A binder for this site on KaiB, from Rhodospirillaceae, has to cover greasy side chains while coping with the charges that surround them. Leucine, isoleucine and valine lie between a helix rich in arginine and loops bearing acidic residues, and the edge of a β-strand offers backbone hydrogen bonds. The binder here is a nanobody. All structures and outcomes are computed predictions, and none comes from a binding experiment.

The target sequence: MGPTVHLTLYICGETLRSRNALRAIDRIRHAYGPHCAIKVVDVIDSPAEAEEQRILATPTLVRDLPPPRRRVVGDLIDVDQVCRILDLPLPPSCLENADITP

The starting nanobody: QVQLQESGGGLVQAGGSLRLSCAKSGRTSLGTTMGWFRQAPGKEREFVAAILTFFGTTNYADSVKGRFTILRDKGMNTAYLQMNSLEPEDTAVYYCAASNELSLDLADTTFWGQGTQVTVSS

Computed backbone of the complex, before any changes:
């Protein structure tokens, strides 16, 4: 079963903001496991893609799939808020933290 | 343009060791996964090992676990494959691979090296 969520993280250069954004995205990667594919684009290396995708600031995290396309601009500090803004499904790990009997 | 250059291949006796190196050209990319595939004559190319260069997280094919170790330098532009306890079945062309996807199976490989021959004699 392939991933159901496809994310692209746009960064600009090897900066503290870029490193922190990557650490935030790694938390999403762990929470979603194989359900989430994450690509990282440095706009310095791919200016045509950044222009085509209308990336006006970095970091920007884009949900490319499922449609519709959604995005969050900024430092991505509050991962729970990022997931809500991107309308990501409930991650499987959330059920593992519950101490609930049926 | 990213280019990958492998080195370190050669002929070794069974039970021996080799270290492969792969240098990635260009700017350091924080979101790079690097690793190796191998292809024996008449067989399909198969996954060997991968590392997320920023995070250091690794993955190995079952056939090499405990014998091979993938490492990176602190500059994150070079990956190494330490191969110990080599067997004749490890004989293959080893290809360095890299991807901009954070994926430990390198299924979305973007860049390939030219390959380096490893031959393990019995």
């Amino acid at each position: 079963m392939g991933p159901t969520v496809h994310l692209t993280l746009y960064i600009c250069g090897e900066t503290l903001r870029s490193r922190n954004a990557l650490r935030a995205i790694d938390r999403i990667r762990h929470a979603y496991g194989p359900h989430c594919a994450i690509k990282v684009v440095d706009v310095i290396d791919s200016p045509a893609e950044a222009e085509e995708q209308r990336i006006l600031a970095t970091p920007t995290l884009v949900r490319d799939l499922p449609p519709p396309r959604r995005r969050v601009v900024g430092d991505l500090i509050d991962v729970d808020q990022v997931c809500r803004i991107l309308d990501l499904p409930l991650p499987p790990s959330c059920l593992e933290n519950a101490d609930i009997t049926p | 343009q990213v280019q990958l250059q492998e080195s370190g291949g050669g002929l070794v006796q069974a039970g021996g060791s080799l270290r492969l190196s792969c240098a990635k050209s260009g700017r350091t990319s924080l979101g790079t996964t690097m690793g190796w595939f191998r292809q024996a004559p008449g067989k399909e190319r198969e996954f060997v090992a991968a590392i997320l260069t920023f995070f250091g997280t690794t993955n190995y094919a079952d056939s090499v676990k405990g014998r091979f170790t993938i490492l990176r330098d602190k500059g994150m532009n070079t990956a190494y494959l330490q191969m110990n306890s080599l067997e004749p079945e490890d004989t293959a062309v080893y290809y360095c691979a890299a991807s901009n996807e954070l994926s430990l199976d390198l299924a979305d490989t973007t860049f390939w090296g030219q390959g380096t021959q490893v031959t393990v004699s019995s």

Residues are numbered sequentially along each chain, not by an antibody scheme. At the start, the nanobody's CDR1 loop places Arg27 against the target's Asp42 and Asp45, and Leu30 against a patch around Ile11 and Leu22. In CDR2, Phe54 and Phe55 rest on the helix, while CDR3 pairs its backbone with the target's Ile38 and Val40. Each new design is compared with the working design, the best one so far. Mutated residues always belong to the nanobody.

The first design changes Glu101 to His in CDR3, where the glutamate lies against the target's Ile38. It is superior by the score and becomes the working design. The histidine keeps that contact and also reaches Lys39, probably because a flat, mostly neutral ring settles against the hydrocarbon parts of these side chains more comfortably than a carboxylate does.

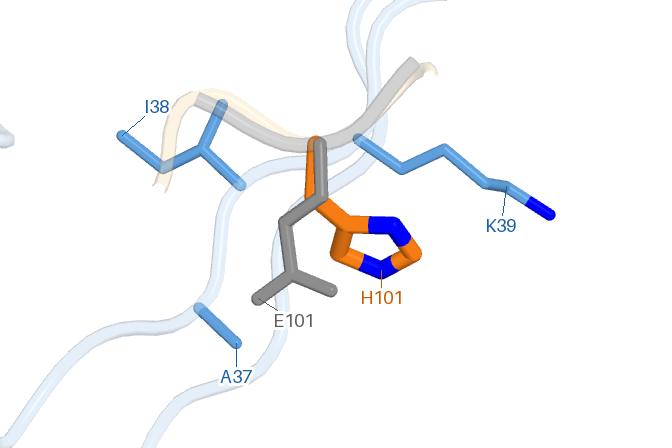
Glu101 to His beside Ala37, Ile38 and Lys39, with the old side chain gray, the new one orange and the target's residues blue. The close-ups each come from a single predicted structure, whose polar contacts are dashed; a bond that most other predictions lack is treated as absent in the text.

Next come Ser29 to Pro in CDR1 and Thr57 to Asn in CDR2. The old residues only graze the target, at Glu14 and Arg29 respectively. By the score this pair is superior, and both are carried forward. Pro29 brushes the target's Asp42 and Asp45, and Asn57 its Arg29 and His30. The nanobody's Leu30 gains contact with Arg19, while its Thr28 loses its packing against Glu14. Proline may steady the loop, but the credit cannot be assigned to either mutation.

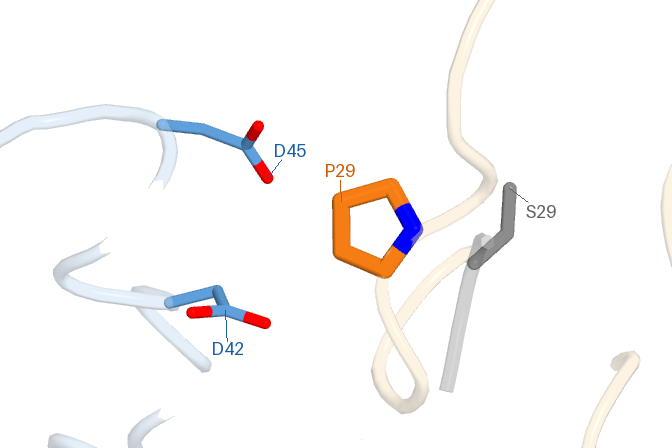
Ser29 to Pro, with the target's Asp42 and Asp45.

Another design combines Gly31 to Ser with Phe55 to Val. The glycine sits lightly by the target's Leu22 and Val40, and the phenylalanine covers Leu22, Arg23 and Asp26. The result is far inferior by the score. The nanobody shifts position: Val55 meets Arg19 and Arg23, Ser31 finds no lasting contact, and Leu30 leaves Ile11 and Glu14 for Val40. Arg27 also loses its salt bridge to Asp42. Valine may be too small to replace the ring, though the serine could share the blame.

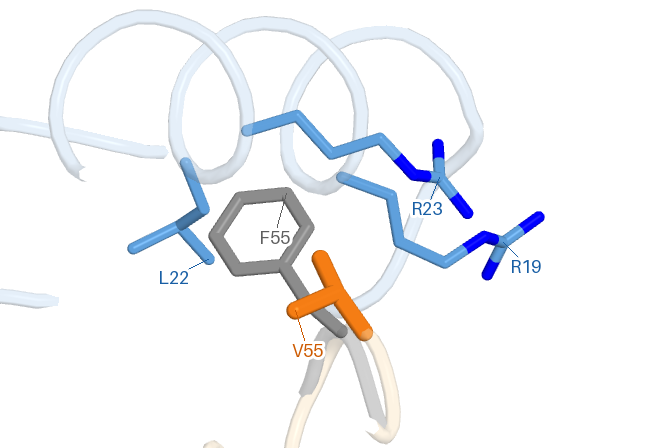
Phe55 to Val near the target's Arg19, Leu22 and Arg23, with the old binder superimposed on the new pose.

His101 to Asp replaces the ring that leans on the target's Lys39. This design scores as far inferior. The aspartate hardly reaches Ile38 or Lys39 and forms no salt bridge. With both acids faring worse than histidine, packing seems to matter more here than a charge opposite to the lysine's.

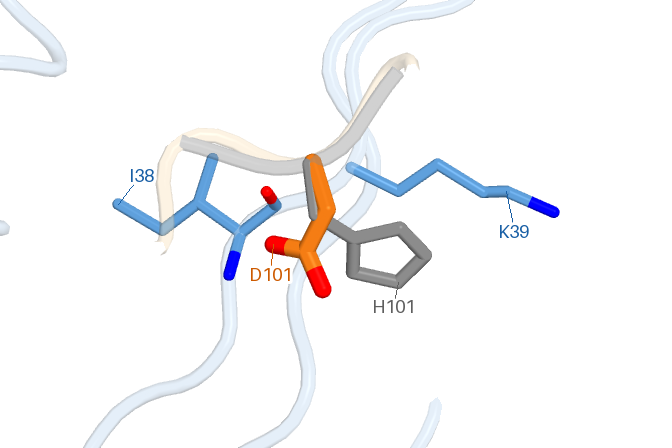
His101 to Asp, with the target's Ile38 and Lys39.

Asn57 to Lys is then paired with Leu102 to Pro. The asparagine skims the target's Arg29 and His30, whereas the leucine nestles against Ile38 and Val40 and makes a backbone hydrogen bond with Ile38. The score puts this design far below the working one, and no reliable binding position emerges. Proline lacks the amide hydrogen used in strand pairing, and lysine brings positive charge toward Arg29, so either could be responsible.

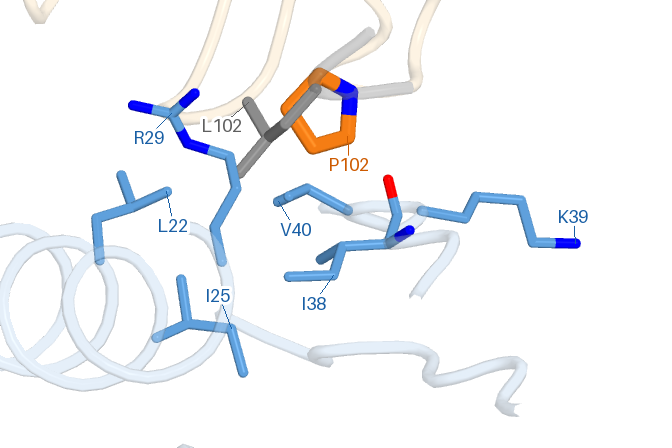
Leu102 to Pro, overlaid on the earlier design's pose near the target's Leu22, Arg29, Ile38 and Val40.

Arg27 to Glu and Phe55 to Thr alter the residue that bridges the target's Asp42 and Asp45 and the ring that spans Leu22, Arg23 and Asp26. Together they are far inferior by the score, and the prediction cannot place the nanobody with confidence. Glutamate would be expected to repel the aspartates, and threonine would cover much less of the helix.

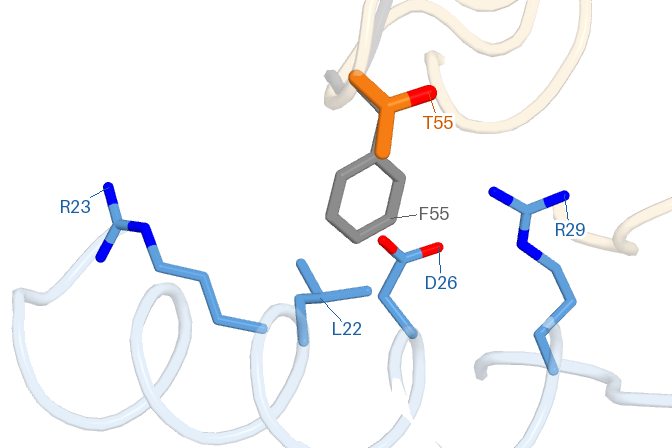
Phe55 to Thr, set on the earlier design's pose beside the target's Leu22, Arg23, Asp26 and Arg29.

The following design takes Arg27 to Ser and Asn57 to Arg, changing the partner of those two aspartates and the light contact with the target's Arg29 and His30. It too is far inferior by the score, with no dependable pose. Serine cannot make salt bridges, and the new arginine may be unwelcome beside Arg29, but the two effects cannot be separated.

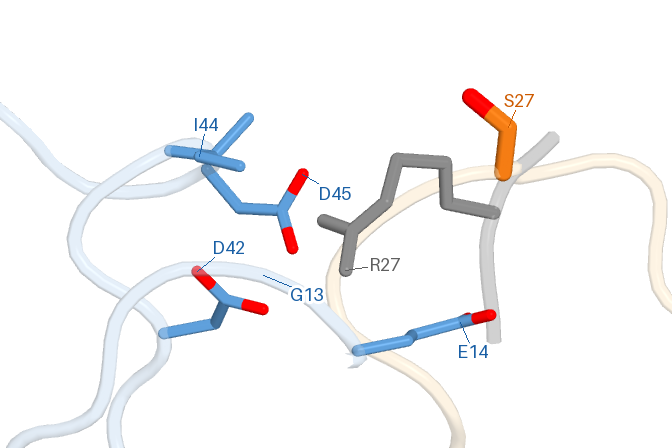
Arg27 to Ser, placed on the earlier design's pose by the target's Glu14, Asp42, Ile44 and Asp45.

Arg27 to Lys comes with Leu30 to Pro. Alongside the arginine's salt bridges, the leucine contacts the target's Ile11, Glu14, Ser18, Arg19 and Leu22. By the score the combination is far inferior, and its placement is uncertain. Lysine preserves the charge but lacks arginine's broad hydrogen-bonding head. A second proline directly after Pro29 might also distort the loop while giving up the leucine's reach.

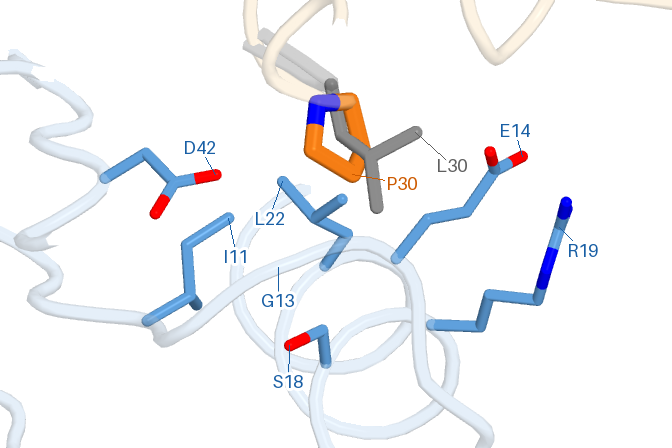
Leu30 to Pro among the target's Ile11, Glu14, Ser18, Arg19 and Leu22.

Leu30 to Val shortens that same side chain, and His101 to Tyr enlarges the ring beside the target's Lys39. This design is inferior by the score. Val30 retains Ile11, Glu14 and Leu22 but misses Ser18 and Arg19, and Tyr101 still lies on Lys39. Elsewhere Arg27 loses both salt bridges and Phe55 loses Arg23. A shorter anchor could unsettle CDR1, although the tyrosine may contribute.

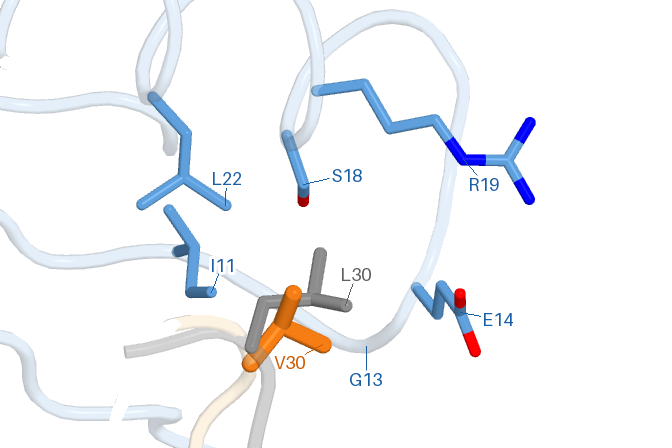
Leu30 to Val, with the target's Ile11, Glu14, Ser18, Arg19 and Leu22.

Two CDR3 mutations follow, Asn100 to Arg and Thr110 to Asp. The asparagine rests on the target's Lys39 and shares a backbone hydrogen bond with Val40, while the threonine has no regular contact. The pair proves superior by the score and joins the working design. Arg100 keeps the old contacts and adds a hydrogen bond to Ser46 and a salt bridge with Glu49, which plausibly offset the nearby positive charge of Lys39. Asp110 stays clear of the target, and the nanobody's Arg27 gains a bridge to Glu14.

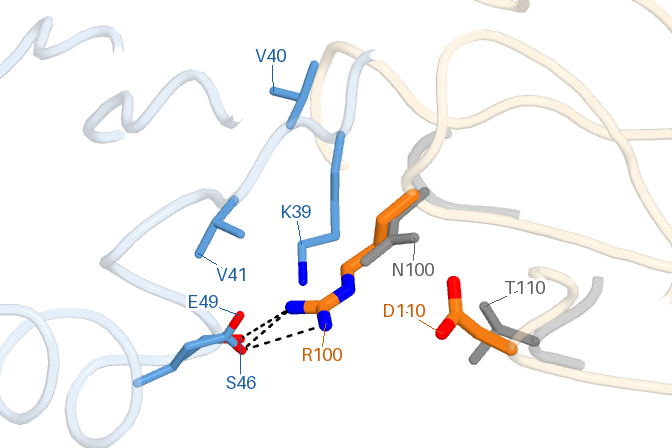
Asn100 to Arg and Thr110 to Asp, with the target's Lys39, Val40, Ser46 and Glu49.

Arg100 to Asn reverses one of those mutations and leaves Asp110 in place, changing only the residue that reaches the target's Lys39, Ser46 and Glu49. The score rates it far inferior. Asn100 holds just the backbone bond to Val40. This isolates the arginine as important in the working design, most likely because it has both the length and the charge to engage Glu49.

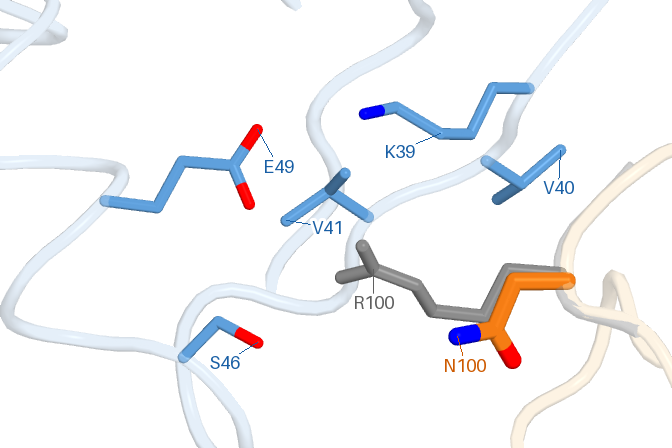
Arg100 to Asn near the target's Lys39, Val40, Ser46 and Glu49.

Thr28 to Arg is tried with His101 to Phe. The threonine is in faint contact with the target's Glu14, and the histidine lies over Ile38 and Lys39. The outcome is far inferior by the score. Yet Arg28 forms a salt bridge with Glu14, and Phe101 adds Ala37 to the histidine's contacts. Meanwhile Arg27 loses Glu14, Leu30 loses Arg19 and Phe54 loses Arg23. The neighboring arginines may compete for one glutamate, but the contacts do not fully explain so large a drop.

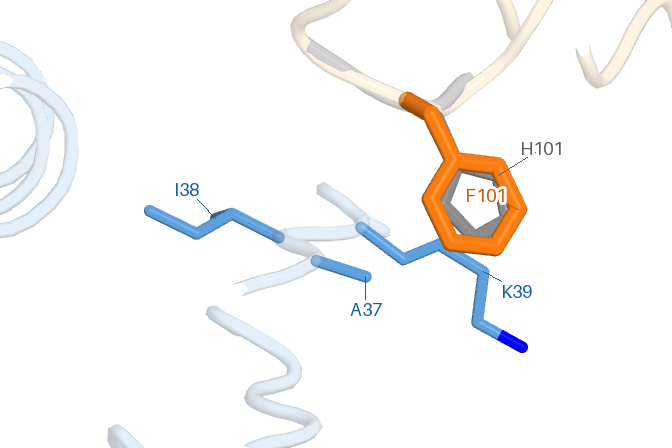
His101 to Phe, with the target's Ala37, Ile38 and Lys39.

Arg27 to Thr, made alone, replaces the side chain that now bridges the target's Glu14, Asp42 and Asp45. It is inferior by the score. Threonine manages a hydrogen bond to Asp45, but the salt bridges are gone and Leu30 slips off Arg19. A small neutral group appears to be only a partial substitute in this acidic cluster.

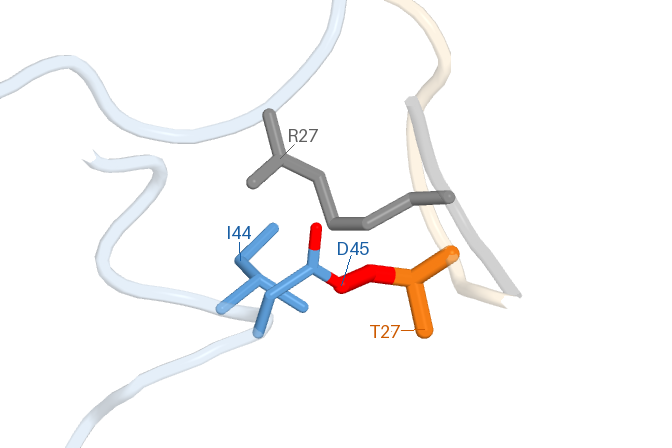
Arg27 to Thr by the target's Ile44 and Asp45, with the old binder superimposed on the new pose.

Gly31 to Ser returns, this time with Arg100 to Pro. The glycine just touches the target's Leu22 and Val40, and the arginine runs past Lys39 to Ser46 and Glu49. This design is far inferior by the score. Pro100 keeps Lys39 and the backbone bond to Val40 but loses Ser46 and Glu49, and Ser31 has no stable contact. Thr32 moves onto Val40, while Arg27 loses all its salt bridges. Weakened charge pairing in both loops is a likely cause.

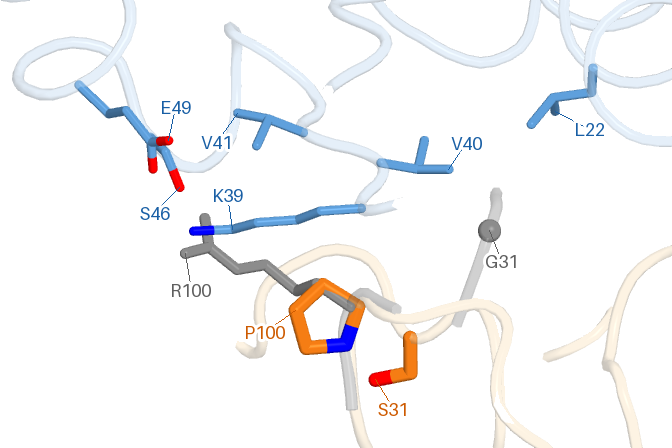
Arg100 to Pro and Gly31 to Ser, with the target's Leu22, Lys39, Val40, Ser46 and Glu49.

Gly31 to Ser by itself puts a side chain where glycine only skirts the target's Leu22 and Val40. The design comes out inferior by the score. Serine packs against both residues, but Arg27 loses its bridge to Glu14. A hydroxyl may suit this greasy spot poorly, or the loop may need glycine's backbone freedom.

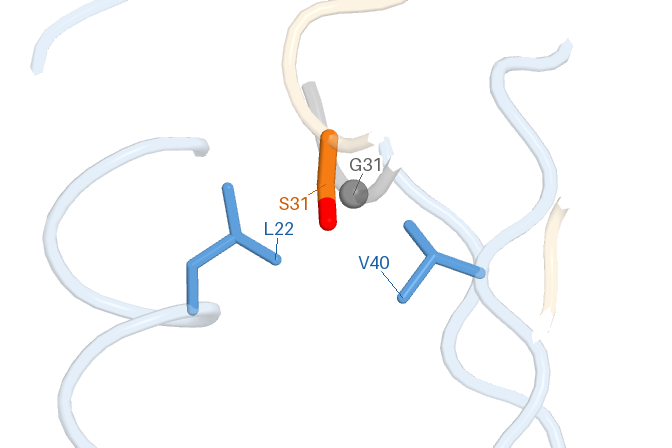
Gly31 to Ser, with the target's Leu22 and Val40.

Arg100 to Gly and Leu102 to Ile change both residues that pair with the target's strand, at Val40 and Ile38. The arginine also reaches Ser46 and Glu49, and the leucine packs against Arg29, Ile38 and Val40. By the score the design is far inferior, and no trustworthy pose is found. Glycine removes the side-chain contacts and probably loosens the loop, so isoleucine's own effect remains unknown.

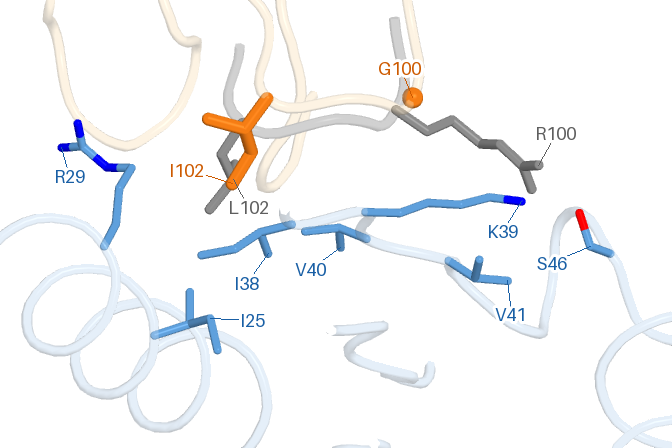
Arg100 to Gly and Leu102 to Ile, with the target's Arg29, Ile38, Lys39, Val40 and Ser46.

The best design overall carries Ser29 to Pro, Thr57 to Asn, Asn100 to Arg, Glu101 to His and Thr110 to Asp. It is far superior to the start by the score, and its interface is predicted with confidence.

Its sequence: QVQLQESGGGLVQAGGSLRLSCAKSGRTPLGTTMGWFRQAPGKEREFVAAILTFFGNTNYADSVKGRFTILRDKGMNTAYLQMNSLEPEDTAVYYCAASRHLSLDLADTDFWGQGTQVTVSS

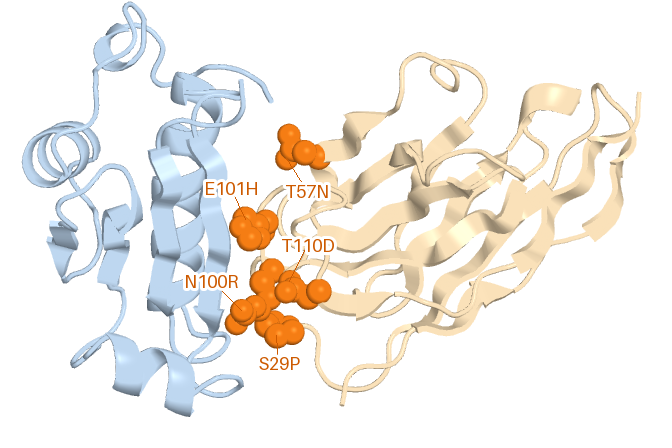
The whole final complex, with the target pale blue, the nanobody pale orange and the side chains that differ from the start as orange spheres.

The predictions favor a nonpolar center flanked by long, positive side chains. On the nanobody, Arg27 suits the target's Glu14, Asp42 and Asp45, and Arg100 suits Ser46 and Glu49. Between them, the best design uses Leu30 on the patch around Ile11 and Leu22, Phe54 and Phe55 on the helix, and Leu102 against Ile38 and Val40, with positions 100 and 102 pairing with the target's strand. That packing looks worth keeping, although Phe54 is never varied and positions 30, 55 and 102 change only alongside other mutations. Histidine is favored at 101 and glycine at 31.

The clearest things to avoid are an acid at 101, serine at 31, and a short neutral replacement for either arginine. More tentatively, the predictions disfavor smaller side chains at 30 and 55, proline at 30 or 102, and positive charge at 57. A new contact is no guarantee of better predicted binding, especially when established ones are lost along with it.